# Single replacements in a minibinder against an M35 family metallo-endopeptidase

The target was an M35 family metallo-endopeptidase from Burkholderiaceae, shown here as a sequence that may be one domain of the protein.

Target: MRDDAVKIITRRIDELDTWREPARARVGEWFGIAEEPIRGVLTNGLVALITVMNGLTARNFVRSDPDLDRALGCTPNTKNLDGEVAHVCGPDTAMHTISISPKFCELSDTSAGTFASMQLTIVHECAHFGDTFGAVDYKNTYGQFLSRRLAKEAPKMAIRNADNIAWYILCVD

Starting minibinder: SLERFLRRVSAFADKVIAALEKGEEPDITEAEVEALVKISYQISDFLEGPISPEYYLAVRVLHKIRKALDLLLAYRKAKARQ

Co-folded model of the target and the binder:
Amino acid sequence: MRDDAVKIITRRIDELDTWREPARARVGEWFGIAEEPIRGVLTNGLVALITVMNGLTARNFVRSDPDLDRALGCTPNTKNLDGEVAHVCGPDTAMHTISISPKFCELSDTSAGTFASMQLTIVHECAHFGDTFGAVDYKNTYGQFLSRRLAKEAPKMAIRNADNIAWYILCVD
Amino acid sequence: SLERFLRRVSAFADKVIAALEKGEEPDITEAEVEALVKISYQISDFLEGPISPEYYLAVRVLHKIRKALDLLLAYRKAKARQ
């Protein structure tokens, strides 16, 4: 699963490097703007993302724990109301810890069209790390429909939204 | 009331999901699609506020809206390929 995602990310980097119409169209679809500054931001973030994902082992995955969240430098989600499958602490650029919930184990290994997957979740969470994209969850925008809508309505926020980045990488036509 | 509103949105989303899971054209207008999007943002804002009795219902409705919209997108993409 991780190795397949790295291959897909590499393909996205190659597409950004050649910058032909299909690559520009995909960037426009997920981020709203297909211009040189976005190309550079995406390329830099994707290269960093590959580096982080290549370093992942089973040791990076832990059960969700508020005390660990504090130790890694972030505030625990004490409400736990948004139905999170997984999370990371963005400042955790040393260990890249991915906290998972029982719902993560219910996911399929890869996406089938519109559905979340372990692969999508891992890519999404790794995009939050400060040494990749430092992405956020802008207005709880999840899913392909709402992510595309965010790209149209707020391109500056779409490039910062973790699910927009994850679907840009993984969405199958 | 907020609870009554959320339950109506939930029921509407359930109808859309049910049709799409059967592979059928859902009974939804573009105005209603836009309403679901706006409601999702309103729920997101609500969830950033203090915890209230409606919190669990609001979370479930938000997840249903996301599911309905993504199933609708998949349905429309499949139709466009025909």

Every structure and every outcome described below was computed by a structure prediction model, and none has been tested at the bench.

## Step 1: Y41Q

The first step replaced Tyr41, on the binder's second helix, with glutamine. The interface with the target after Y41Q was predicted to be plausibly less stable, so the starting design remained the baseline.

In the baseline, the binder's Tyr41 made only light contact with the target's Arg149 and Glu153. With Gln41, the model no longer placed the binder on the target with confidence, so no new contacts could be read. Glutamine is polar and lacks the aromatic ring, and the loss of that ring may have mattered, although the original contacts were too slight to explain the result fully.

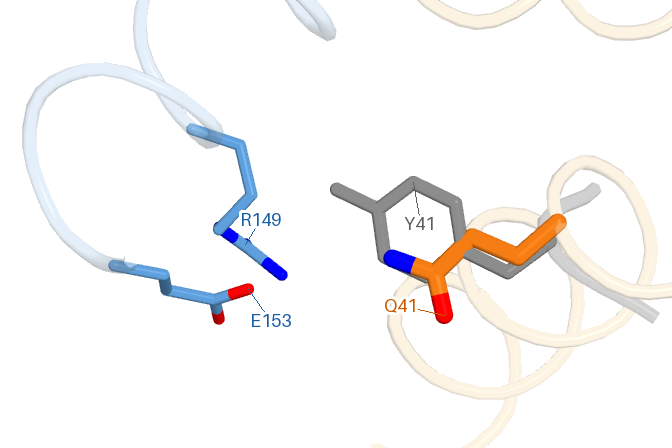
Close-up of Y41Q, with the old side chain in gray, the new one in orange and the target residues Arg149 and Glu153 in blue. Each close-up shows one of several predicted models, with close polar atoms joined by dashes; the text follows the consensus of the predictions, so the two can differ.

## Step 2: V59K

This step replaced Val59, on the binder's third helix, with lysine. Against the baseline, V59K was predicted to leave the binder a better binder, and it was carried forward into a new baseline.

Val59 had packed against the target's Leu81 and Asp82. Lys59 instead made light contact with the target's Lys79, Asn80 and Gly83. Elsewhere, the backbone of the binder's Glu48 gained a hydrogen bond to the target's Lys79, and the binder's Asp70 came to pack on the target's Gln144. The side chain of the binder's Ser44 lost its hydrogen bond to the backbone of the target's Lys139. A charged, polar side chain may suit this polar stretch of the target better than valine did, but the contacts at position 59 do not explain the gain on their own.

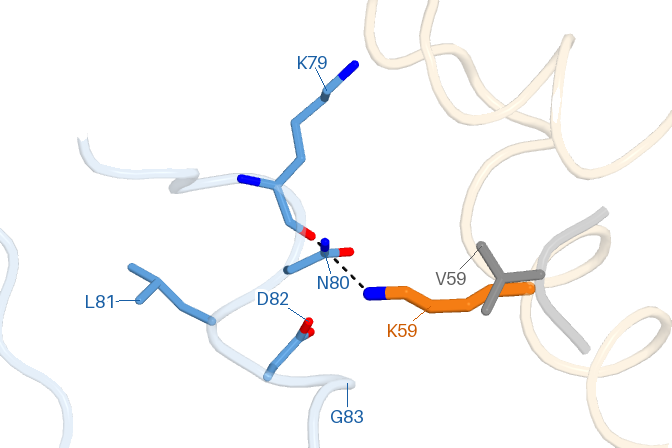
Close-up of V59K, with the target residues Lys79, Asn80, Leu81, Asp82 and Gly83.

## Step 3: R66L

Here Arg66, on the binder's third helix, was replaced with leucine. The R66L substitution was predicted to reduce affinity for the target, and the baseline kept its arginine.

The side chain of Arg66 had made a hydrogen bond to the backbone of the target's Asn140 and had packed on the target's Tyr142. Leu66 kept the packing on Tyr142 and added Leu146 of the target, but it could not form the hydrogen bond. The binder's Ser44 gained contacts with the target's Lys139 and Asn140, while the binder's Asp70 and Leu73 lost their packing on the target's Gln144 and Arg148, respectively. The likeliest reason is that a nonpolar side chain could not replace arginine's polar contact.

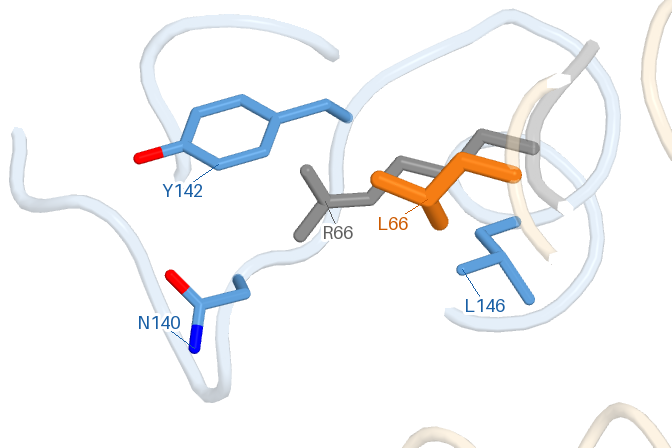
Close-up of R66L, with the target residues Asn140, Tyr142 and Leu146.

## Step 4: L73I

The fourth step replaced Leu73, on the binder's third helix, with isoleucine. The interface with the target after L73I was predicted to be plausibly less stable, and the baseline was unchanged.

Leu73 had packed on the target's Gln144, Phe145 and Arg148. With Ile73, the binder's predicted position became uncertain, leaving no reliable contacts to compare. The two side chains are equally nonpolar and contain the same number of atoms, so the difference in shape is a plausible cause.

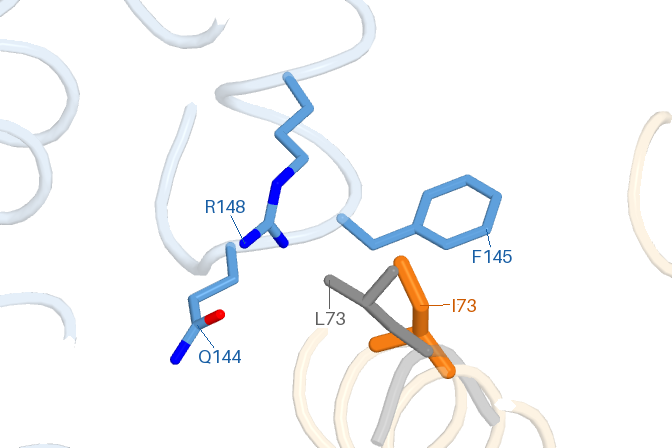
Close-up of L73I, with the target residues Gln144, Phe145 and Arg148.

## Step 5: L47K

This step replaced Leu47, near the end of the binder's second helix, with lysine. Against the baseline, L47K was predicted to leave the binder a poorer binder, though this verdict was only probable. Leucine was retained.

The contribution of Leu47 had come from its backbone, which made a hydrogen bond to the target's Lys79. Lys47 held no lasting contact with the target, and the binder's Tyr55 also lost its packing on Lys79. Placing a second positive charge near the target's lysine may have disturbed this corner.

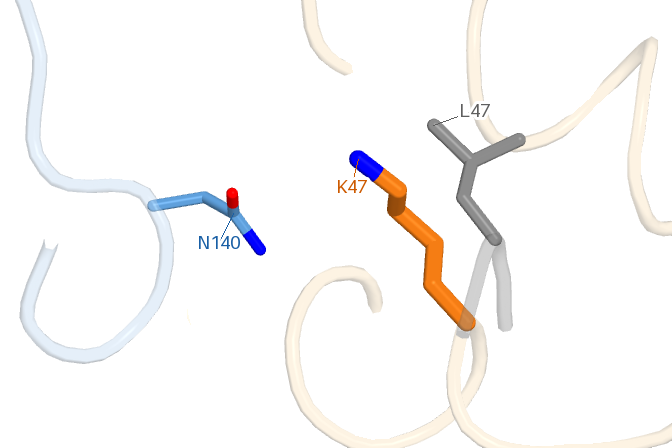
Close-up of L47K, with the target residue Asn140.

## Step 6: Y41N

Position 41 was revisited, this time with asparagine in place of tyrosine. The Y41N substitution was predicted to reduce affinity for the target, and Tyr41 stayed in the baseline.

In the baseline that carried Lys59, the binder's Tyr41 lightly touched the target's Lys139, Thr141 and Leu146. Asn41 made no lasting contact with the target, although the side chain of the binder's Ser44 regained its hydrogen bond to the backbone of Lys139. As with glutamine, an uncharged polar side chain appeared to offer nothing that made up for the lost ring.

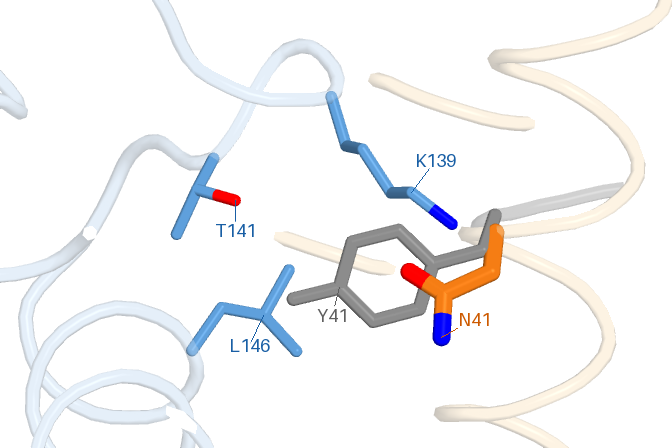
Close-up of Y41N, with the target residues Lys139, Thr141 and Leu146.

## Step 7: E48F

Here Glu48, at the end of the binder's second helix, was replaced with phenylalanine. The interface with the target after E48F was predicted to be plausibly as stable as before, and the baseline kept its glutamate.

The contact at this position was a hydrogen bond from the binder's backbone to the target's Lys79, and it was present with either residue. Because the side chain took no recorded part in it, exchanging a charged group for an aromatic one probably changed little.

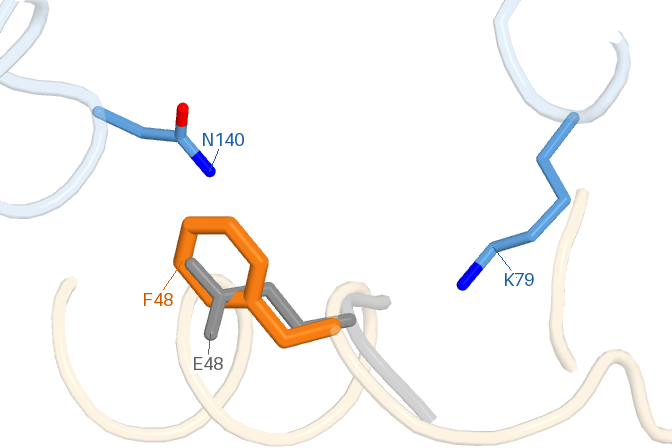
Close-up of E48F, with the target residues Lys79 and Asn140.

## Step 8: L73A

The eighth step replaced Leu73 with alanine. Against the baseline, L73A was predicted to leave the binder a far poorer binder, and leucine was kept.

Leu73 had packed on the target's Gln144, Phe145 and Arg148, and with Ala73 the model could not settle on a placement for the binder. Alanine is much smaller, so it probably left too little nonpolar surface to cover this part of the target.

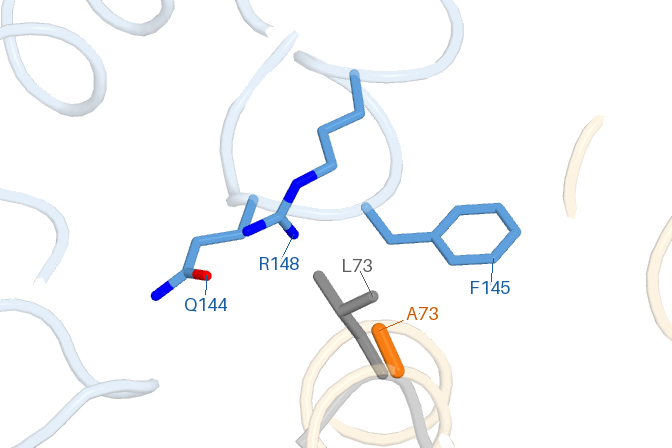
Close-up of L73A, with the target residues Gln144, Phe145 and Arg148.

## Step 9: L69I

This step replaced Leu69, one helical turn before Leu73, with isoleucine. The L69I substitution was predicted to reduce affinity for the target by a large margin, and the baseline was retained.

Leu69 had packed on the target's Phe145 and Leu146. With Ile69, confidence in the docked arrangement was lost. Since size and polarity were almost unchanged, the different shape of isoleucine is again the plausible culprit.

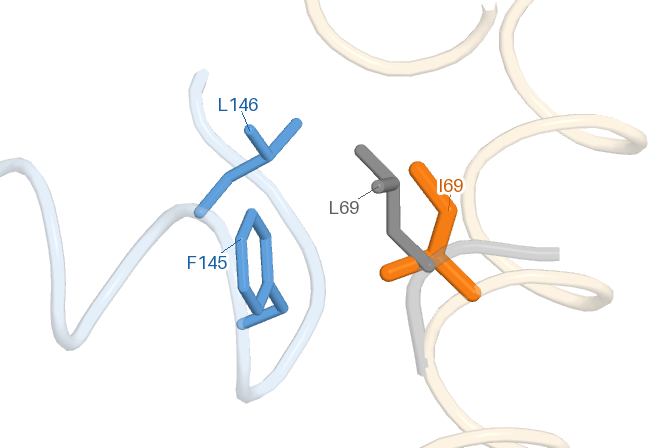
Close-up of L69I, with the target residues Phe145 and Leu146.

## Step 10: K77Y

Here Lys77, towards the end of the binder's third helix, was replaced with tyrosine. The interface with the target after K77Y was predicted to be plausibly far less stable, and Lys77 remained in the baseline.

Lys77 had sat close to the target's Arg148, a pairing of like charges that would normally be unfavorable. Removing the lysine might therefore have been expected to help, yet the variant gave no trustworthy placement on the target. The recorded contact does not explain this result.

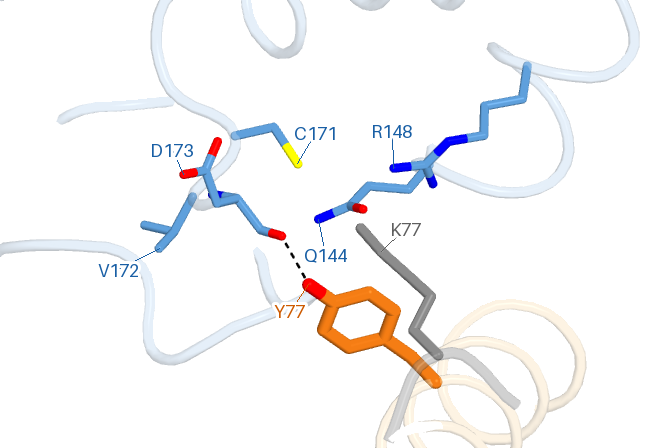
Close-up of K77Y, with the target residues Gln144, Arg148, Cys171, Val172 and Asp173.

## Step 11: L73W

The eleventh step replaced Leu73 with tryptophan. Against the baseline, L73W was predicted to leave the binder a poorer binder, and leucine stayed.

Trp73 still packed on the target's Phe145 and Arg148 but gave up Gln144. Further along the helix, the side chain of the binder's Arg81 lost its hydrogen bond to the backbone of the target's Asp173. Tryptophan is much larger than leucine, and its bulk may have been hard to accommodate here.

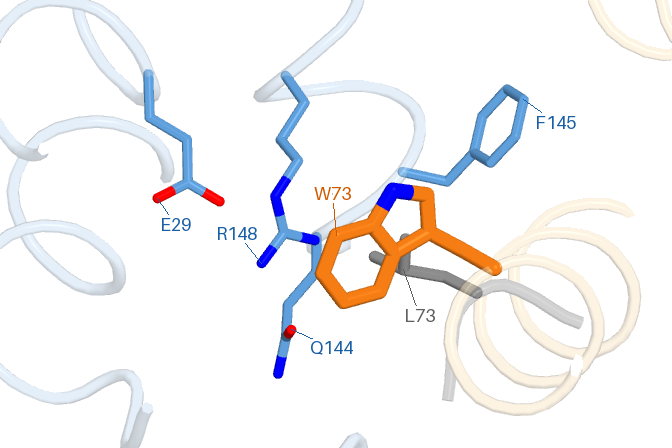
Close-up of L73W, with the target residues Glu29, Gln144, Phe145 and Arg148.

## Step 12: L73M

The same leucine was next replaced with methionine. The L73M substitution was predicted to reduce affinity for the target, and the baseline did not change.

Met73 packed on the same three target residues as Leu73 had: Gln144, Phe145 and Arg148. Both side chains are nonpolar, and the contacts do not show why methionine fared worse.

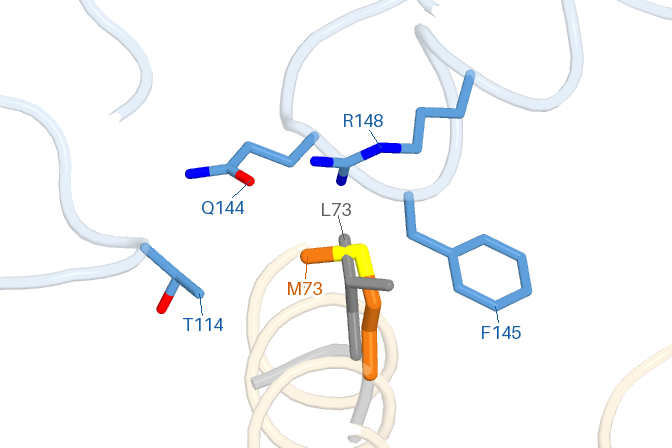
Close-up of L73M, with the target residues Thr114, Gln144, Phe145 and Arg148.

## Step 13: Y41D

This step replaced Tyr41 with aspartate. The interface with the target after Y41D was predicted to be plausibly more stable, and the replacement joined V59K in a new baseline.

Where Tyr41 had only lightly touched the target's Lys139, Thr141 and Leu146, Asp41 made a hydrogen bond to the target's Asn140. The binder's Ser40 also gained a hydrogen bond to Asn140, and the binder's Ser44 packed on it. The binder's Arg66 now bonded to Asn140 itself rather than to its backbone. Asparagine, similar in size but uncharged, had failed at this position, so the negative charge of aspartate, close to the target's basic Lys139, may have been what counted.

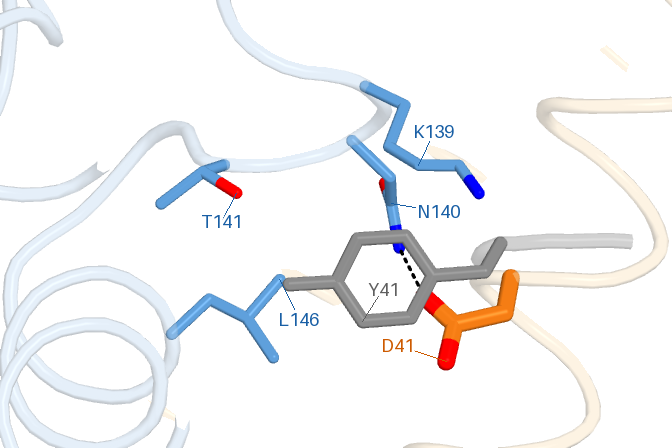
Close-up of Y41D, with the target residues Lys139, Asn140, Thr141 and Leu146.

## Step 14: S44Y

Here Ser44, one turn further along the binder's second helix, was replaced with tyrosine. Against the baseline, S44Y was predicted to leave the binder a better binder, and it was carried forward alongside V59K and Y41D.

Ser44 had packed only on the target's Asn140, whereas Tyr44 packed on both Lys139 and Asn140. The binder's Val37 lost its packing on the target's Leu146, evidently a tolerable cost. The larger aromatic side chain probably covered more of the target's loop than serine could.

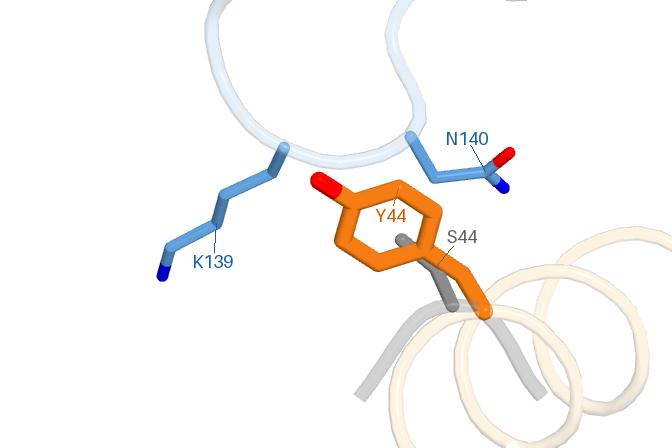
Close-up of S44Y, with the target residues Lys139 and Asn140.

## Step 15: L73F

The fifteenth step replaced Leu73 with phenylalanine. The L73F substitution was predicted to reduce affinity for the target, and leucine was retained.

Phe73 packed on the target's Gln144, Phe145 and Arg148, just as Leu73 had. The list of contacts therefore offers no explanation, though the larger, rigid ring may have fitted less well.

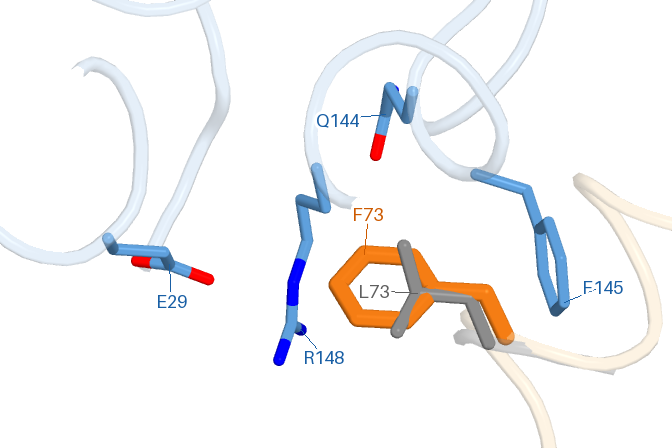
Close-up of L73F, with the target residues Glu29, Gln144, Phe145 and Arg148.

## Step 16: Y55F

This step replaced Tyr55, near the start of the binder's third helix, with phenylalanine. The interface with the target after Y55F was predicted to be plausibly as stable as before, and the baseline kept its tyrosine.

Both side chains packed on the target's Lys79. They differ only by a hydroxyl group, which had no recorded contact with the target, so its removal probably cost nothing.

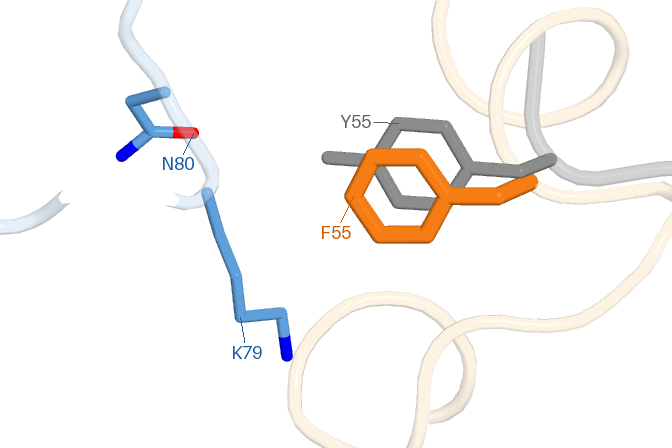
Close-up of Y55F, with the target residues Lys79 and Asn80.

## Step 17: L69A

Leu69 was replaced with alanine. Against the baseline, L69A was predicted to leave the binder a far poorer binder, and Leu69 was kept.

Leu69 had packed on the target's Phe145 and Leu146, and with Ala69 the binder again had no dependable placement. The loss of nonpolar bulk is the probable reason.

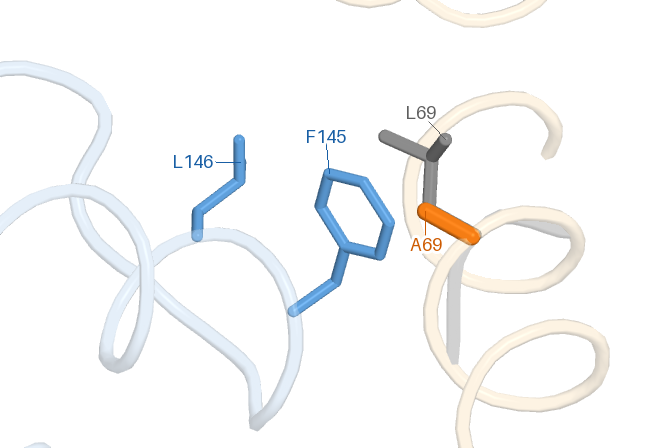
Close-up of L69A, with the variant laid onto the earlier design's pose and the target residues Phe145 and Leu146.

## The final design

The best design carried V59K, Y41D and S44Y, and was predicted to be a far better binder than the starting design. In its modelled interface, the binder's Asp41 also formed a salt bridge with the target's Arg149, and the binder's Ser40, Asp41 and Arg66 all made hydrogen bonds to the target's Asn140.

Final design: SLERFLRRVSAFADKVIAALEKGEEPDITEAEVEALVKISDQIYDFLEGPISPEYYLAKRVLHKIRKALDLLLAYRKAKARQ

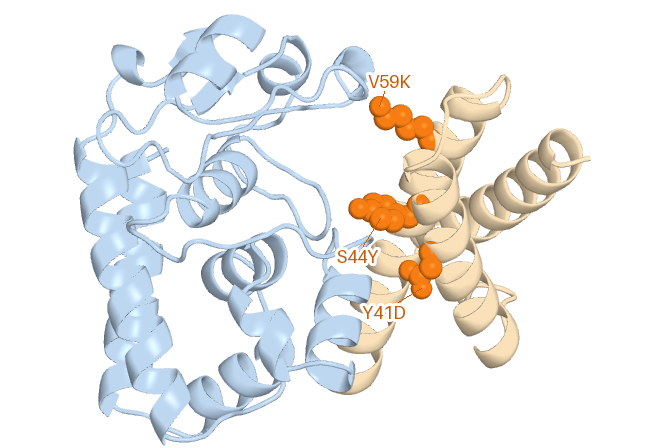
The whole final complex, with the target in pale blue, the binder in pale orange and the side chains that differ from the start as orange spheres.

## What this target wants from a binder

The predictions favored a nonpolar core on the binder's third helix, facing the target's Phe145 and its neighbors. Leucine was the best residue tried at both 69 and 73. Alanine was far worse at each, and isoleucine also failed at each, which suggests that shape matters as well as size. At position 73, methionine, phenylalanine and tryptophan fell short too, even where the contacts looked the same.

Around this core, the predictions favored polar and charged side chains matched to the target's loop at Lys139 and Asn140. Position 41 favored a negative charge: aspartate outdid tyrosine, while uncharged asparagine and glutamine did not. Position 44 favored the broad surface of tyrosine over serine, and position 66 favored arginine, which can make a hydrogen bond, over leucine.

Lysine was favored over valine at 59 and over tyrosine at 77. In the final model, Lys77 formed a salt bridge with the target's Glu29 despite lying near Arg148, which may help to explain its value.

Near the target's Lys79, much of the contact came from the binder's backbone. Position 48 tolerated phenylalanine, and position 55 accepted either tyrosine or phenylalanine, but lysine at 47 was probably harmful. What the predictions advise against, then, is trimming or reshaping the two core leucines, giving up the polar contact of Arg66, and adding positive charge at position 47 beside Lys79.